# Substitutions in a nanobody against a polymerase nucleotidyl transferase domain

The target was a polymerase nucleotidyl transferase domain-containing protein from an Actinomycetes bacterium.

Target sequence: MDAAIVVGLQKAKAAFPGADLIVFGSQARGSLRPGSDLDVCALFPTLTKDAFELAYDVSTEIHRHLDLALDVVVCDRQQFNARSQETWTLEYQIRAEGVIV

Starting nanobody, numbered sequentially along the chain: EVQLVESGGGVVQPGGSLRLSCAASGSTSGLIAMAWYRQAPGKQRELVALILRSGSTSSADSVKGRFTISRVNAKDTVYLQMNSLRPEDTALYYCYMRTYSGTGVVDYWGQGTLVTVSS

Computed backbone of the complex, before any changes:
Amino acid sequence: MDAAIVVGLQKAKAAFPGADLIVFGSQARGSLRPGSDLDVCALFPTLTKDAFELAYDVSTEIHRHLDLALDVVVCDRQQFNARSQETWTLEYQIRAEGVIV
Amino acid sequence: EVQLVESGGGVVQPGGSLRLSCAASGSTSGLIAMAWYRQAPGKQRELVALILRSGSTSSADSVKGRFTISRVNAKDTVYLQMNSLRPEDTALYYCYMRTYSGTGVVDYWGQGTLVTVSS
């Protein structure tokens, strides 16, 4: 994964105490196509506000540091851990292929 | 609440092609992902292909290069183009959607459409 992407995500993560950012999808697999979306899972200890709004907030903060197309999904850590145990879930795929920033 | 309706299943010979469709109705705001799953008799349900809101896709190794998931610009319909079909692709195929709901997520499943690959 591109070092500039890692640095930009680390800067964005600082705005969300207790959260982890996990890159998944094509960037996690090492696909380096120009214009590819960056797929990010933002993993919070708990979701204290509307999840769609929180995903927007995370996207906005990442865009302060990176000029890339983004898709951000947010998840509560407890639900992520539970769902990722079942091989058919999106969380399983994020856990299996994701790169923790 | 979202309702998912699959179509396009049927009987086809090995090497043939089918195109599955899934139409979503209801509120699709907060879309995270859409996908196709399948379940063969006596087997566990497995992910076939997934498309994120962004358009980013992934697929199972067993179908890579043969099946393609896509979504129309309106975002309410997802397709699975299945080429070079094999008998082991025989299964009930389910449409899936995940959306945000409050501080969590909701999973929606279709009823399934049967694909039979047989000579």
């Amino acid at each position: 994964m591109d070092a500039a992407i890692v640095v930009g995500l680390q800067k964005a993560k600082a705005a969300f105490p207790g959260a982890d950012l996990i890159v998944f999808g094509s960037q996690a697999r090492g696909s380096l196509r120009p214009g590819s979306d960056l797929d990010v899972c933002a993993l919070f200890p708990t979701l204290t506000k509307d999840a769609f709004e929180l995903a927007y907030d995370v996207s906005t903060e990442i865009h302060r540091h990176l000029d890339l197309a983004l898709d951000v999904v947010v998840c509560d850590r407890q639900q992520f851990n539970a769902r990722s145990q079942e091989t058919w879930t999106l969380e399983y795929q994020i856990r299996a292929e994701g790169v923790i920033v | 609440e979202v309702q998912l309706v699959e179509s396009g299943g049927g009987v086809v010979q090995p090497g043939g092609s089918l195109r599955l469709s899934c139409a979503a109705s209801g509120s699709t705001s907060g879309l995270i992902a859409m996908a196709w799953y399948r379940q063969a008799p006596g087997k566990q349900r497995e992910l076939v292909a997934l498309i994120l809101r962004s358009g980013s896709t992934s697929s199972a190794d067993s179908v890579k290069g043969r099946f393609t998931i896509s979504r129309v610009n309106a975002k309410d319909t997802v397709y699975l183009q299945m080429n070079s079909l094999r008998p082991e692709d025989t299964a009930l195929y389910y449409c899936y959607m995940r959306t945000y709901s409050g501080t969590g997520v909701v999973d929606y499943w279709g009823q399934g459409t049967l694909v039979t690959v047989s000579s």

Every structure and binding outcome here came from a computed prediction, and none was measured.

## Round 1: Gly102→Phe + Val105→Ala

Each round was compared with the best design so far, the reference, which was initially the starting nanobody. In its CDR3, Gly102 formed a backbone-to-backbone hydrogen bond with target Ala51, and Val105 grazed target Arg83.

Gly102→Phe + Val105→Ala probably impaired binding, according to the prediction, and the pair was dropped. The variant could not be placed reliably on the target. A phenyl ring may have crowded the close backbone approach, but the two effects could not be separated.

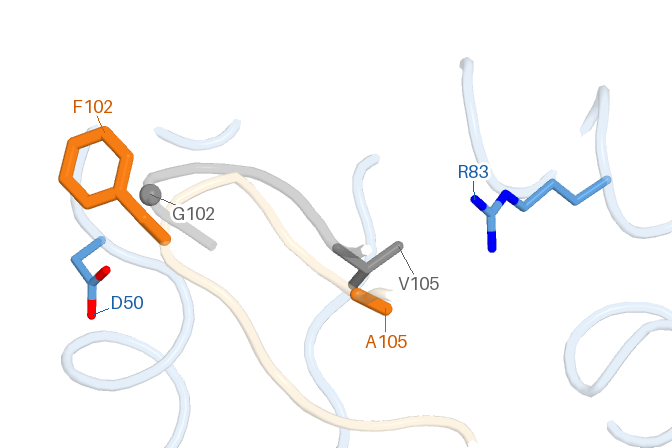
Gly102→Phe + Val105→Ala near target Asp50 and Arg83, with old side chains in gray, new ones in orange and target residues in blue. Only one of the repeated predictions is pictured each time, with dashes for its possible hydrogen bonds; the discussion ignores those that don't recur across predictions.

## Round 2: Gly104→Tyr

Gly104, in CDR3, made only glancing contact with target Ala51.

Incorporating Gly104→Tyr was predicted to reduce affinity, so the reference stayed. No dependable binding mode emerged, and the old contact explained little. The loop may have needed a small residue to keep its shape.

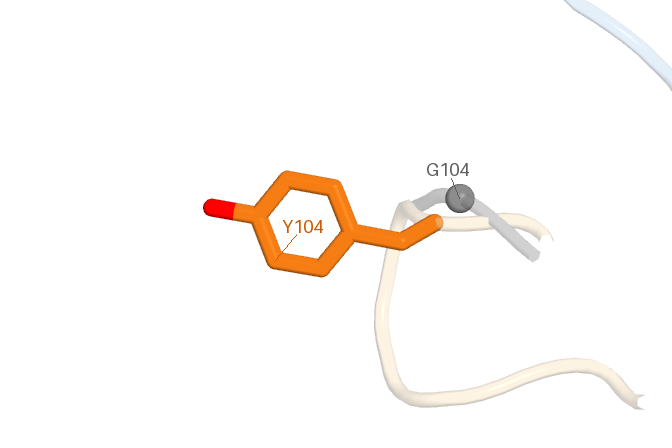
Gly104→Tyr, with no target residue close enough to be drawn.

## Round 3: Ser56→Arg + Tyr100→Ser

Ser56, in CDR2, hydrogen-bonded to target Asp39. Tyr100, in CDR3, nestled against target Ala51, Phe52, Ala55 and Val74 and hydrogen-bonded to the Val74 backbone.

With both substitutions, the modelled binder gripped the target far worse, and neither was kept. Its position was uncertain. Serine could hardly have filled the tyrosine's hydrophobic site, although the bulky arginine might also have contributed.

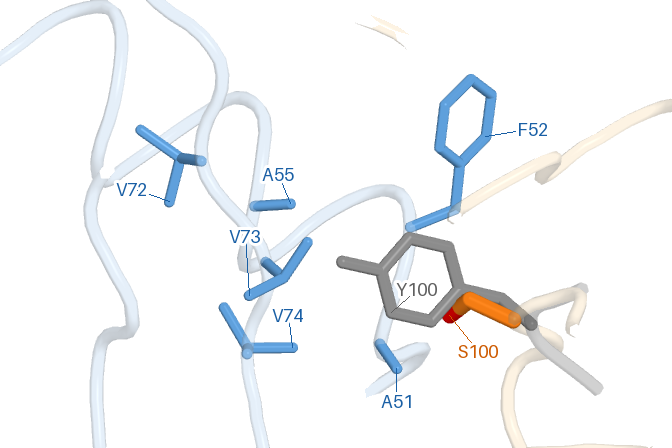
Tyr100→Ser overlaid on the reference pose, with target Ala51, Phe52, Ala55 and Val74.

## Round 4: Tyr100→Asp

Here Tyr100 changed alone, exchanging the ring that lay against target Phe52 and its neighbours for a short acid.

Tyr100→Asp left the nanobody a much weaker predicted binder, with no trustworthy pose, and was discarded. Aspartate likely offered too little surface and too little reach, while bringing a charge into nonpolar surroundings.

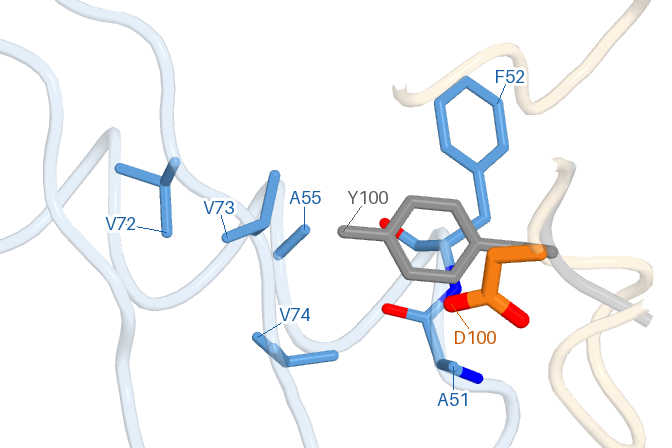
Tyr100→Asp overlaid on the reference pose, with target Ala51, Phe52, Ala55 and Val74.

## Round 5: Tyr100→Phe

This substitution kept the aromatic ring of Tyr100 and removed only its hydroxyl, the likely partner of the target's Val74 backbone.

Tyr100→Phe was expected to weaken binding greatly and was not retained. Even this small change left the complex poorly defined. The ring alone seemed insufficient, perhaps because covering a backbone polar group without supplying a hydrogen bond is costly.

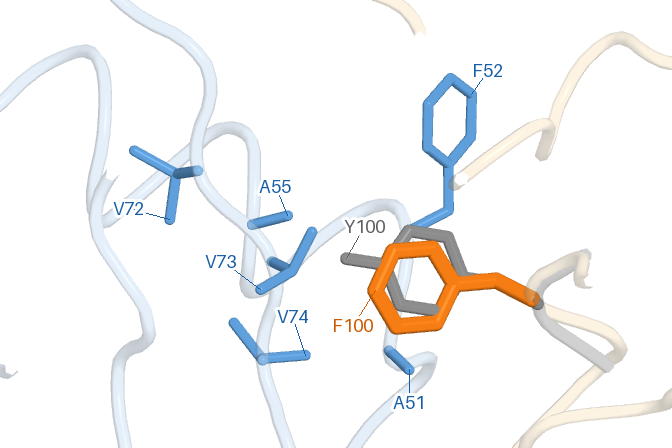
Tyr100→Phe overlaid on the reference pose, with target Ala51, Phe52, Ala55 and Val74.

## Round 6: Asp107→Ser

Asp107, late in CDR3, formed a salt bridge with target Arg83.

In the model, Asp107→Ser probably impaired binding severely, and aspartate stayed. No reliable arrangement of the two proteins was found. Serine is polar but uncharged, so the loss of the charge pair was a plausible cause.

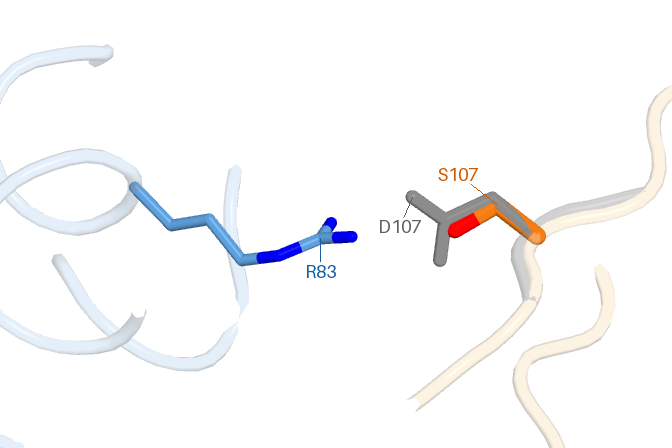
Asp107→Ser overlaid on the reference pose, with target Arg83.

## Round 7: Leu52→Ser

Leu52, in CDR2, rested against target Phe24 and Asp39.

Incorporating Leu52→Ser reduced predicted affinity sharply, so the reference was unchanged. The variant had no convincing docked position. A small polar side chain presumably could not reproduce the close fit of leucine against the phenylalanine ring.

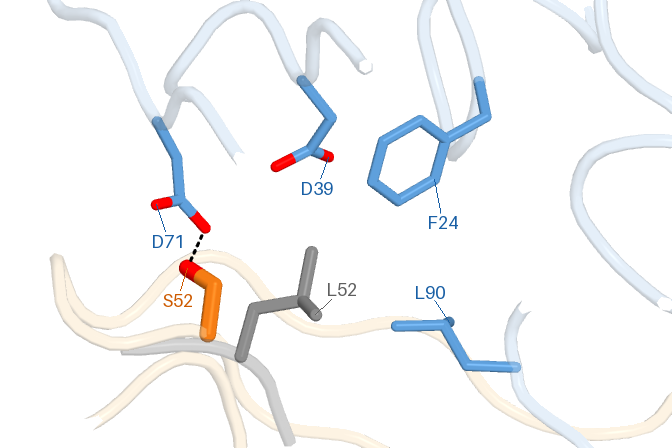
Leu52→Ser with target Phe24, Asp39, Asp71 and Leu90.

## Round 8: Tyr100→Val

Valine offered a compact hydrophobic group where Tyr100 met target Ala51, Phe52, Ala55 and Val74.

With Tyr100→Val, the binder was predicted to grip the target far worse, and it was set aside. Its placement was again unreliable. Hydrophobicity alone appeared inadequate, since valine had neither the ring's breadth nor a hydroxyl for the target backbone.

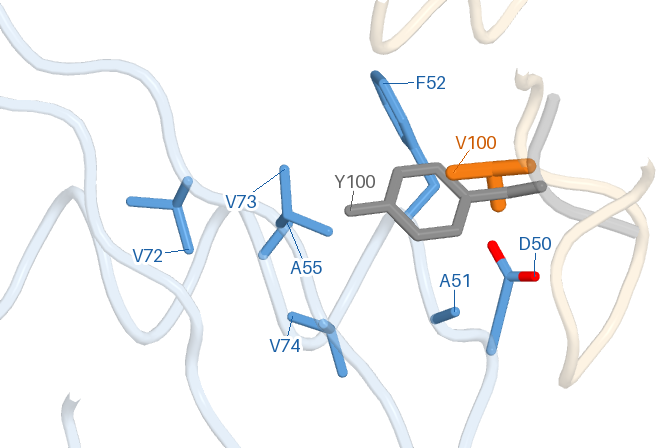
Tyr100→Val with target Ala51, Phe52, Ala55 and Val74.

## Round 9: Asp107→Gln

Asp107, the charged partner of target Arg83, was replaced with a longer, neutral amide.

Asp107→Gln left the design a far weaker binder in the calculation and was rejected. The bound geometry remained unresolved. Glutamine can accept hydrogen bonds from arginine, so this result, together with the serine one, suggested that the negative charge mattered.

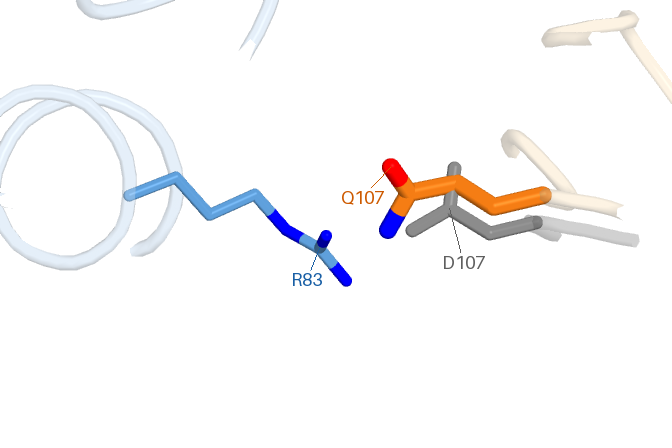
Asp107→Gln with target Arg83.

## Round 10: Leu52→Asn

Asparagine roughly matched the size and branching of Leu52, which lay against target Phe24 and Asp39, but had a polar tip.

Leu52→Asn was expected to weaken binding substantially, and leucine remained. No credible complex resulted. Similar shape was apparently not enough, and the site beside target Phe24 seemed to need nonpolar character too.

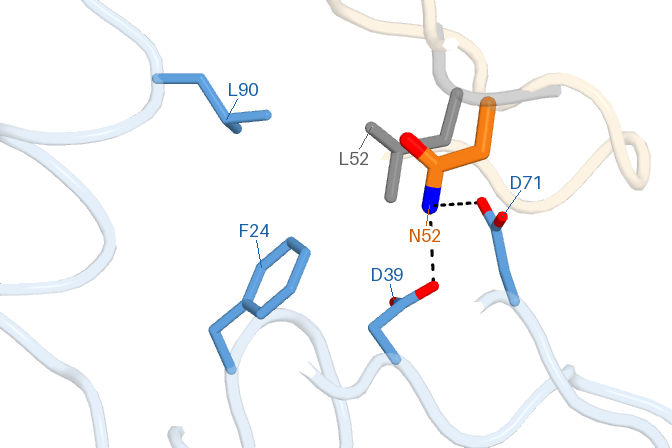
Leu52→Asn with target Phe24, Asp39, Asp71 and Leu90.

## Round 11: Gly104→Leu

This round put a branched hydrophobic side chain on Gly104, which had just brushed target Ala51.

Gly104→Leu probably impaired binding, as modelled, and was dropped. Like the tyrosine variant, it lacked a well-defined pose. Bulk at this point in CDR3 may have disturbed the loop without gaining a useful contact.

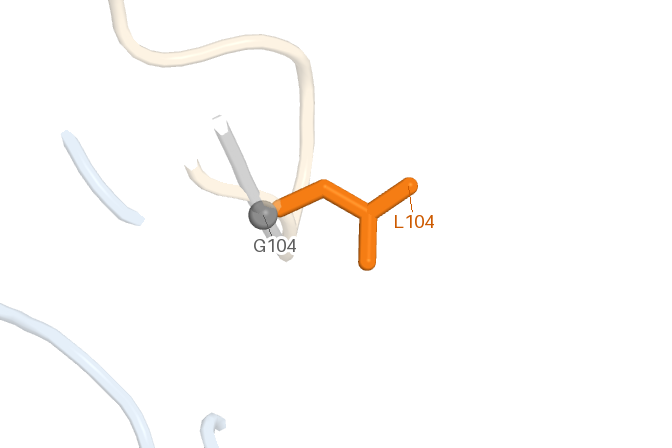
Gly104→Leu, with no target residue near enough to be drawn.

## Round 12: Ser54→Ala

Ser54, in CDR2, hydrogen-bonded to target Asp37, Asp39 and Asp71 and sat closely against Asp37 and Asp71. Its backbone also bonded to target Asp71.

Incorporating Ser54→Ala was predicted to boost affinity greatly, and this variant became the reference. Ala54 kept the backbone bond and close contact with target Asp71 but gave up the hydroxyl's bonds. Elsewhere, binder Leu52 gained contact with target Asp71, and binder Tyr96 with target Trp88. Binder Leu47 lost its contact with target Gln93, and binder Arg53 its salt bridge to target Asp71.

These contacts did not readily explain so large a gain. Removing the hydroxyl may have let CDR2 settle more comfortably against the acidic cluster.

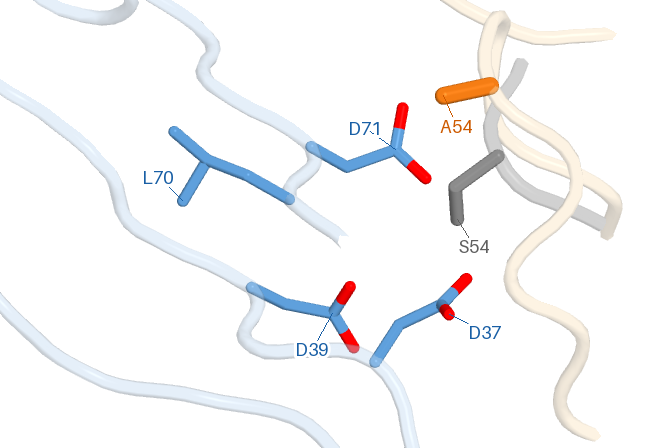
Ser54→Ala with target Asp37, Asp39, Leu70 and Asp71.

## Round 13: Gly30→Ser + Gly104→Ser

In the new reference, Gly30 of CDR1 skimmed target Phe52, while Gly104 of CDR3 lightly touched target Gln79.

With Gly30→Ser + Gly104→Ser, the modelled binder gripped the target better, and both were carried forward. Ser30 pressed against target Phe52, and Ser104 hydrogen-bonded to target Gln79. Serine may have been small enough to add a contact at position 104 where tyrosine and leucine had been too bulky. Neither substitution was tested alone, so the gain belonged to the pair.

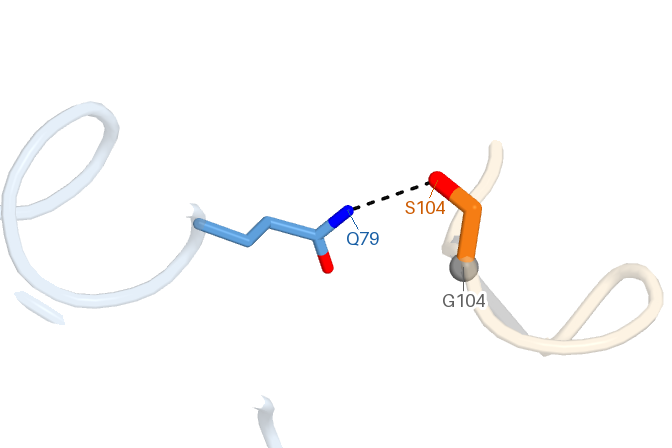
Gly104→Ser with target Gln79.

## Round 14: Leu50→Met + Leu52→Tyr

In CDR2, Leu50 now only grazed target Leu90, while Leu52 lay against target Phe24, Asp39 and Asp71.

Leu50→Met + Leu52→Tyr left the nanobody a much weaker predicted binder, and both were discarded. Met50 still made only marginal contact with target Leu90. Tyr52 kept target Phe24 and Asp71 and reached Leu90, but lost Asp39. Binder Ser56 gained a hydrogen bond to target Asp37 and contact with Asp71. The contacts did not account for the size of the loss. The larger ring may have shifted CDR2 unfavourably, though methionine could have played a part.

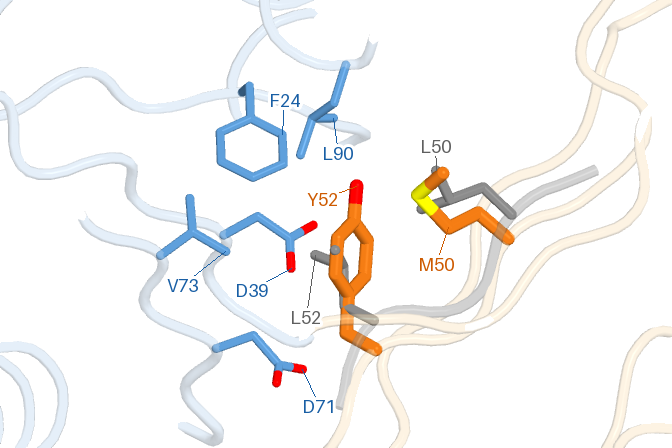
Leu50→Met + Leu52→Tyr with target Phe24, Asp39, Asp71, Val73 and Leu90.

## Round 15: Tyr100→Arg + Thr103→Asp

Tyr100 lay against target Ala51, Phe52 and Ala55 and bonded to the Val74 backbone. Nearby in CDR3, Thr103 leaned on target Leu47.

Tyr100→Arg + Thr103→Asp was expected to weaken binding drastically, and the reference held. The variant could not be positioned with confidence. Both substitutions brought charges to hydrophobic surfaces. Losing tyrosine might have been enough, given the earlier rounds, but the aspartate's share was unknown.

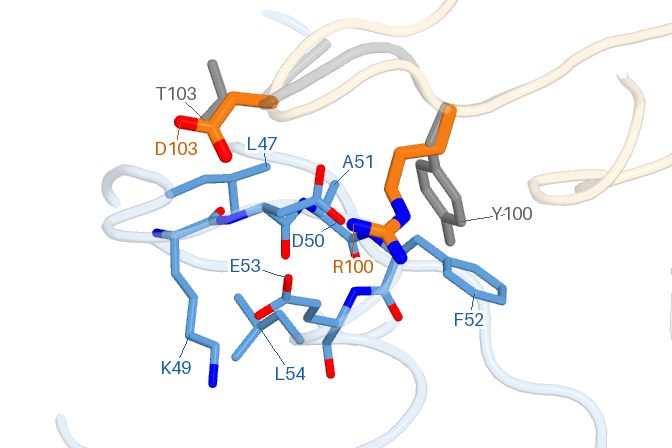
Tyr100→Arg + Thr103→Asp overlaid on the reference pose, with target Leu47, Lys49, Asp50, Ala51 and Phe52.

## Round 16: Thr103→Asn + Ser104→Lys

Binder Thr103 contacted target Leu47, and binder Ser104 hydrogen-bonded to target Gln79.

The prediction was that Thr103→Asn + Ser104→Lys probably impaired binding, so neither was kept. Asn103 preserved the contact with target Leu47, and binder Arg98 gained one with target Leu90, but Lys104 merely brushed target Gln79. The lost hydrogen bond was a plausible cause, consistent with a preference for small residues at 104, although the asparagine could not be ruled out.

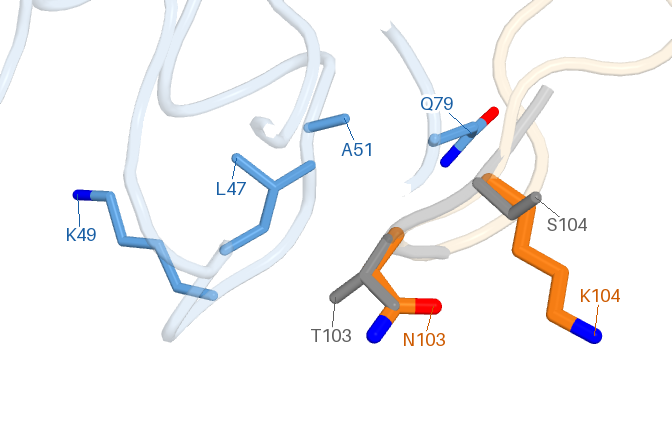
Thr103→Asn + Ser104→Lys with target Leu47, Lys49, Ala51 and Gln79.

## Round 17: Leu52→Arg + Gly102→Asp

Leu52 in CDR2 touched target Phe24, Asp39 and Asp71. Gly102 in CDR3 made its backbone bond to target Ala51.

Incorporating both substitutions reduced computed affinity steeply, and the pair was dropped. No dependable pose was obtained. Despite the nearby target aspartates, arginine may have fitted leucine's site poorly, and a side chain at 102 may have obstructed the backbone approach. Either could have caused the loss.

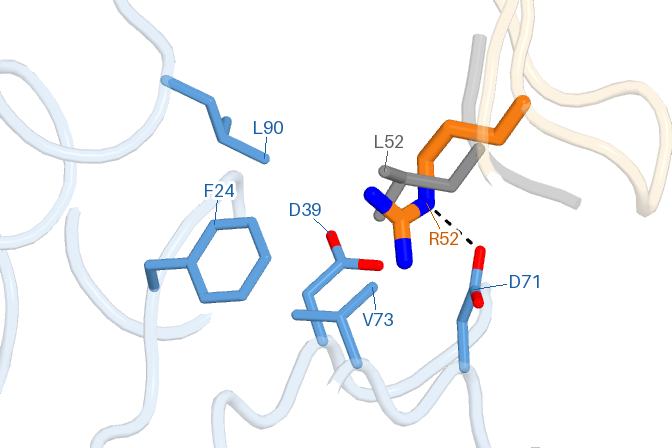
Leu52→Arg with target Phe24, Asp39, Asp71, Val73 and Leu90.

## Round 18: Ser58→Arg

Ser58, at the end of CDR2, made slight contact with target Gln93.

With Ser58→Arg, the binder was predicted to grip the target about the same, and the reference kept its serine. Arg58 lay along target Gln93 and formed a salt bridge with target Glu97, but also came close to the positively charged target Arg29. Attraction and repulsion may have roughly cancelled.

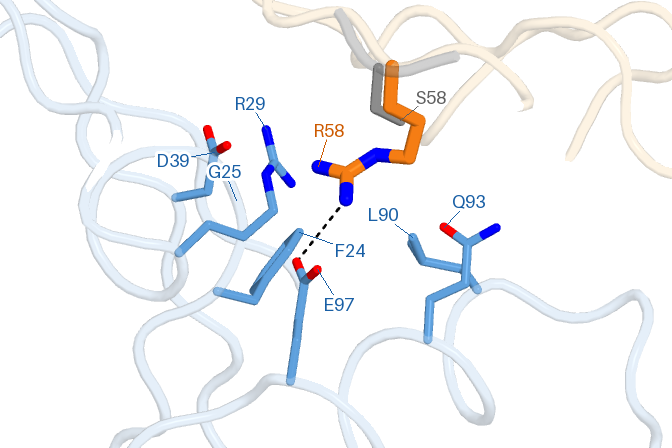
Ser58→Arg with target Arg29, Gln93, Glu97 and neighbouring residues.

## Round 19: Arg98→Tyr

Arg98, in CDR3, formed a salt bridge with target Glu91 while sitting near the like-charged target Arg83.

Arg98→Tyr left the nanobody a stronger predicted binder and was carried forward. Tyr98 hydrogen-bonded to target Arg83 and Glu91, and fitted against both of them and Leu90. A neutral hydroxyl can donate and accept hydrogen bonds, so tyrosine likely served both charged neighbours while removing the repulsion and adding hydrophobic contact.

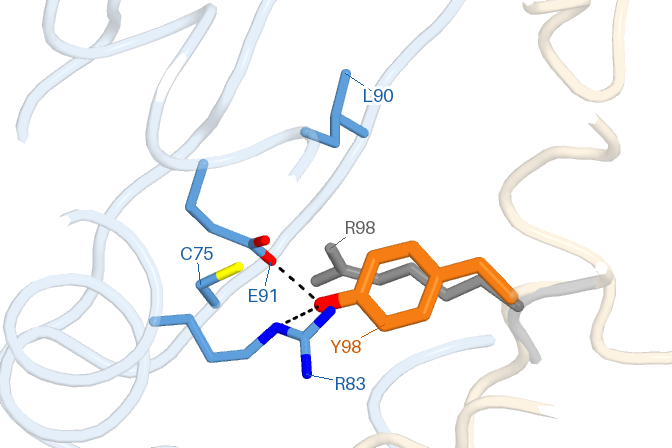
Arg98→Tyr with target Cys75, Arg83, Leu90 and Glu91.

## The final design

The best design carried Gly30→Ser + Ser54→Ala + Arg98→Tyr + Gly104→Ser. It had a confidently modelled interface and was predicted to bind far better than the starting nanobody.

Final sequence: EVQLVESGGGVVQPGGSLRLSCAASGSTSSLIAMAWYRQAPGKQRELVALILRAGSTSSADSVKGRFTISRVNAKDTVYLQMNSLRPEDTALYYCYMYTYSGTSVVDYWGQGTLVTVSS

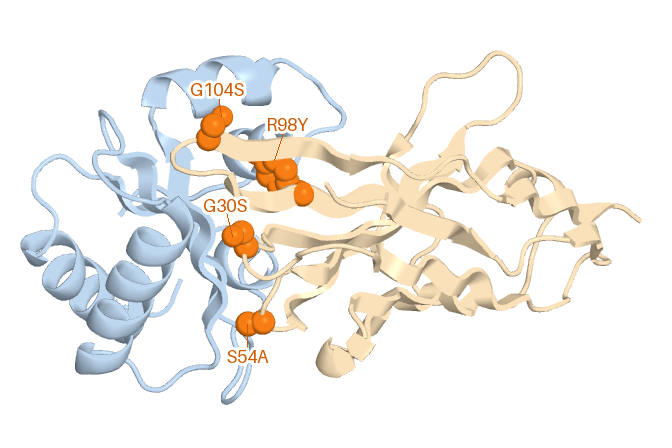
The whole final complex, with the target in pale blue, the binder in pale orange and side chains that differ from the start as orange spheres.

## What the predictions favoured against this target

In CDR3, the predictions favoured tyrosine at 100, with its ring against target Ala51, Phe52 and Ala55 and a hydrogen bond to the Val74 backbone. Near target Arg83, they favoured a negative charge at binder position 107 and a neutral tyrosine at 98, which also engaged target Leu90 and Glu91. Glycine at 102 and serine at 104 suited the loop, although that evidence came largely from paired substitutions.

In CDR2, they favoured leucine at 52 against target Phe24, and alanine over serine at 54. In the final model, the binder's backbone from Arg53 to Ser56 hydrogen-bonded to target Asp71, while Ser56 also engaged target Asp37 and Asp39. Binder Tyr37, Tyr96, Asp107 and Trp109 gathered around target Trp88, and binder Ile32 met target Val73, but of these only Asp107 was varied. Ser30 was not among the final model's clear contacts, so its role remained uncertain.

The predictions disfavoured every tested replacement of Tyr100, Leu52 and Asp107, as well as large side chains at 104. Arginine offered no modelled advantage at 58 or 98, where its salt bridge came with a nearby target arginine.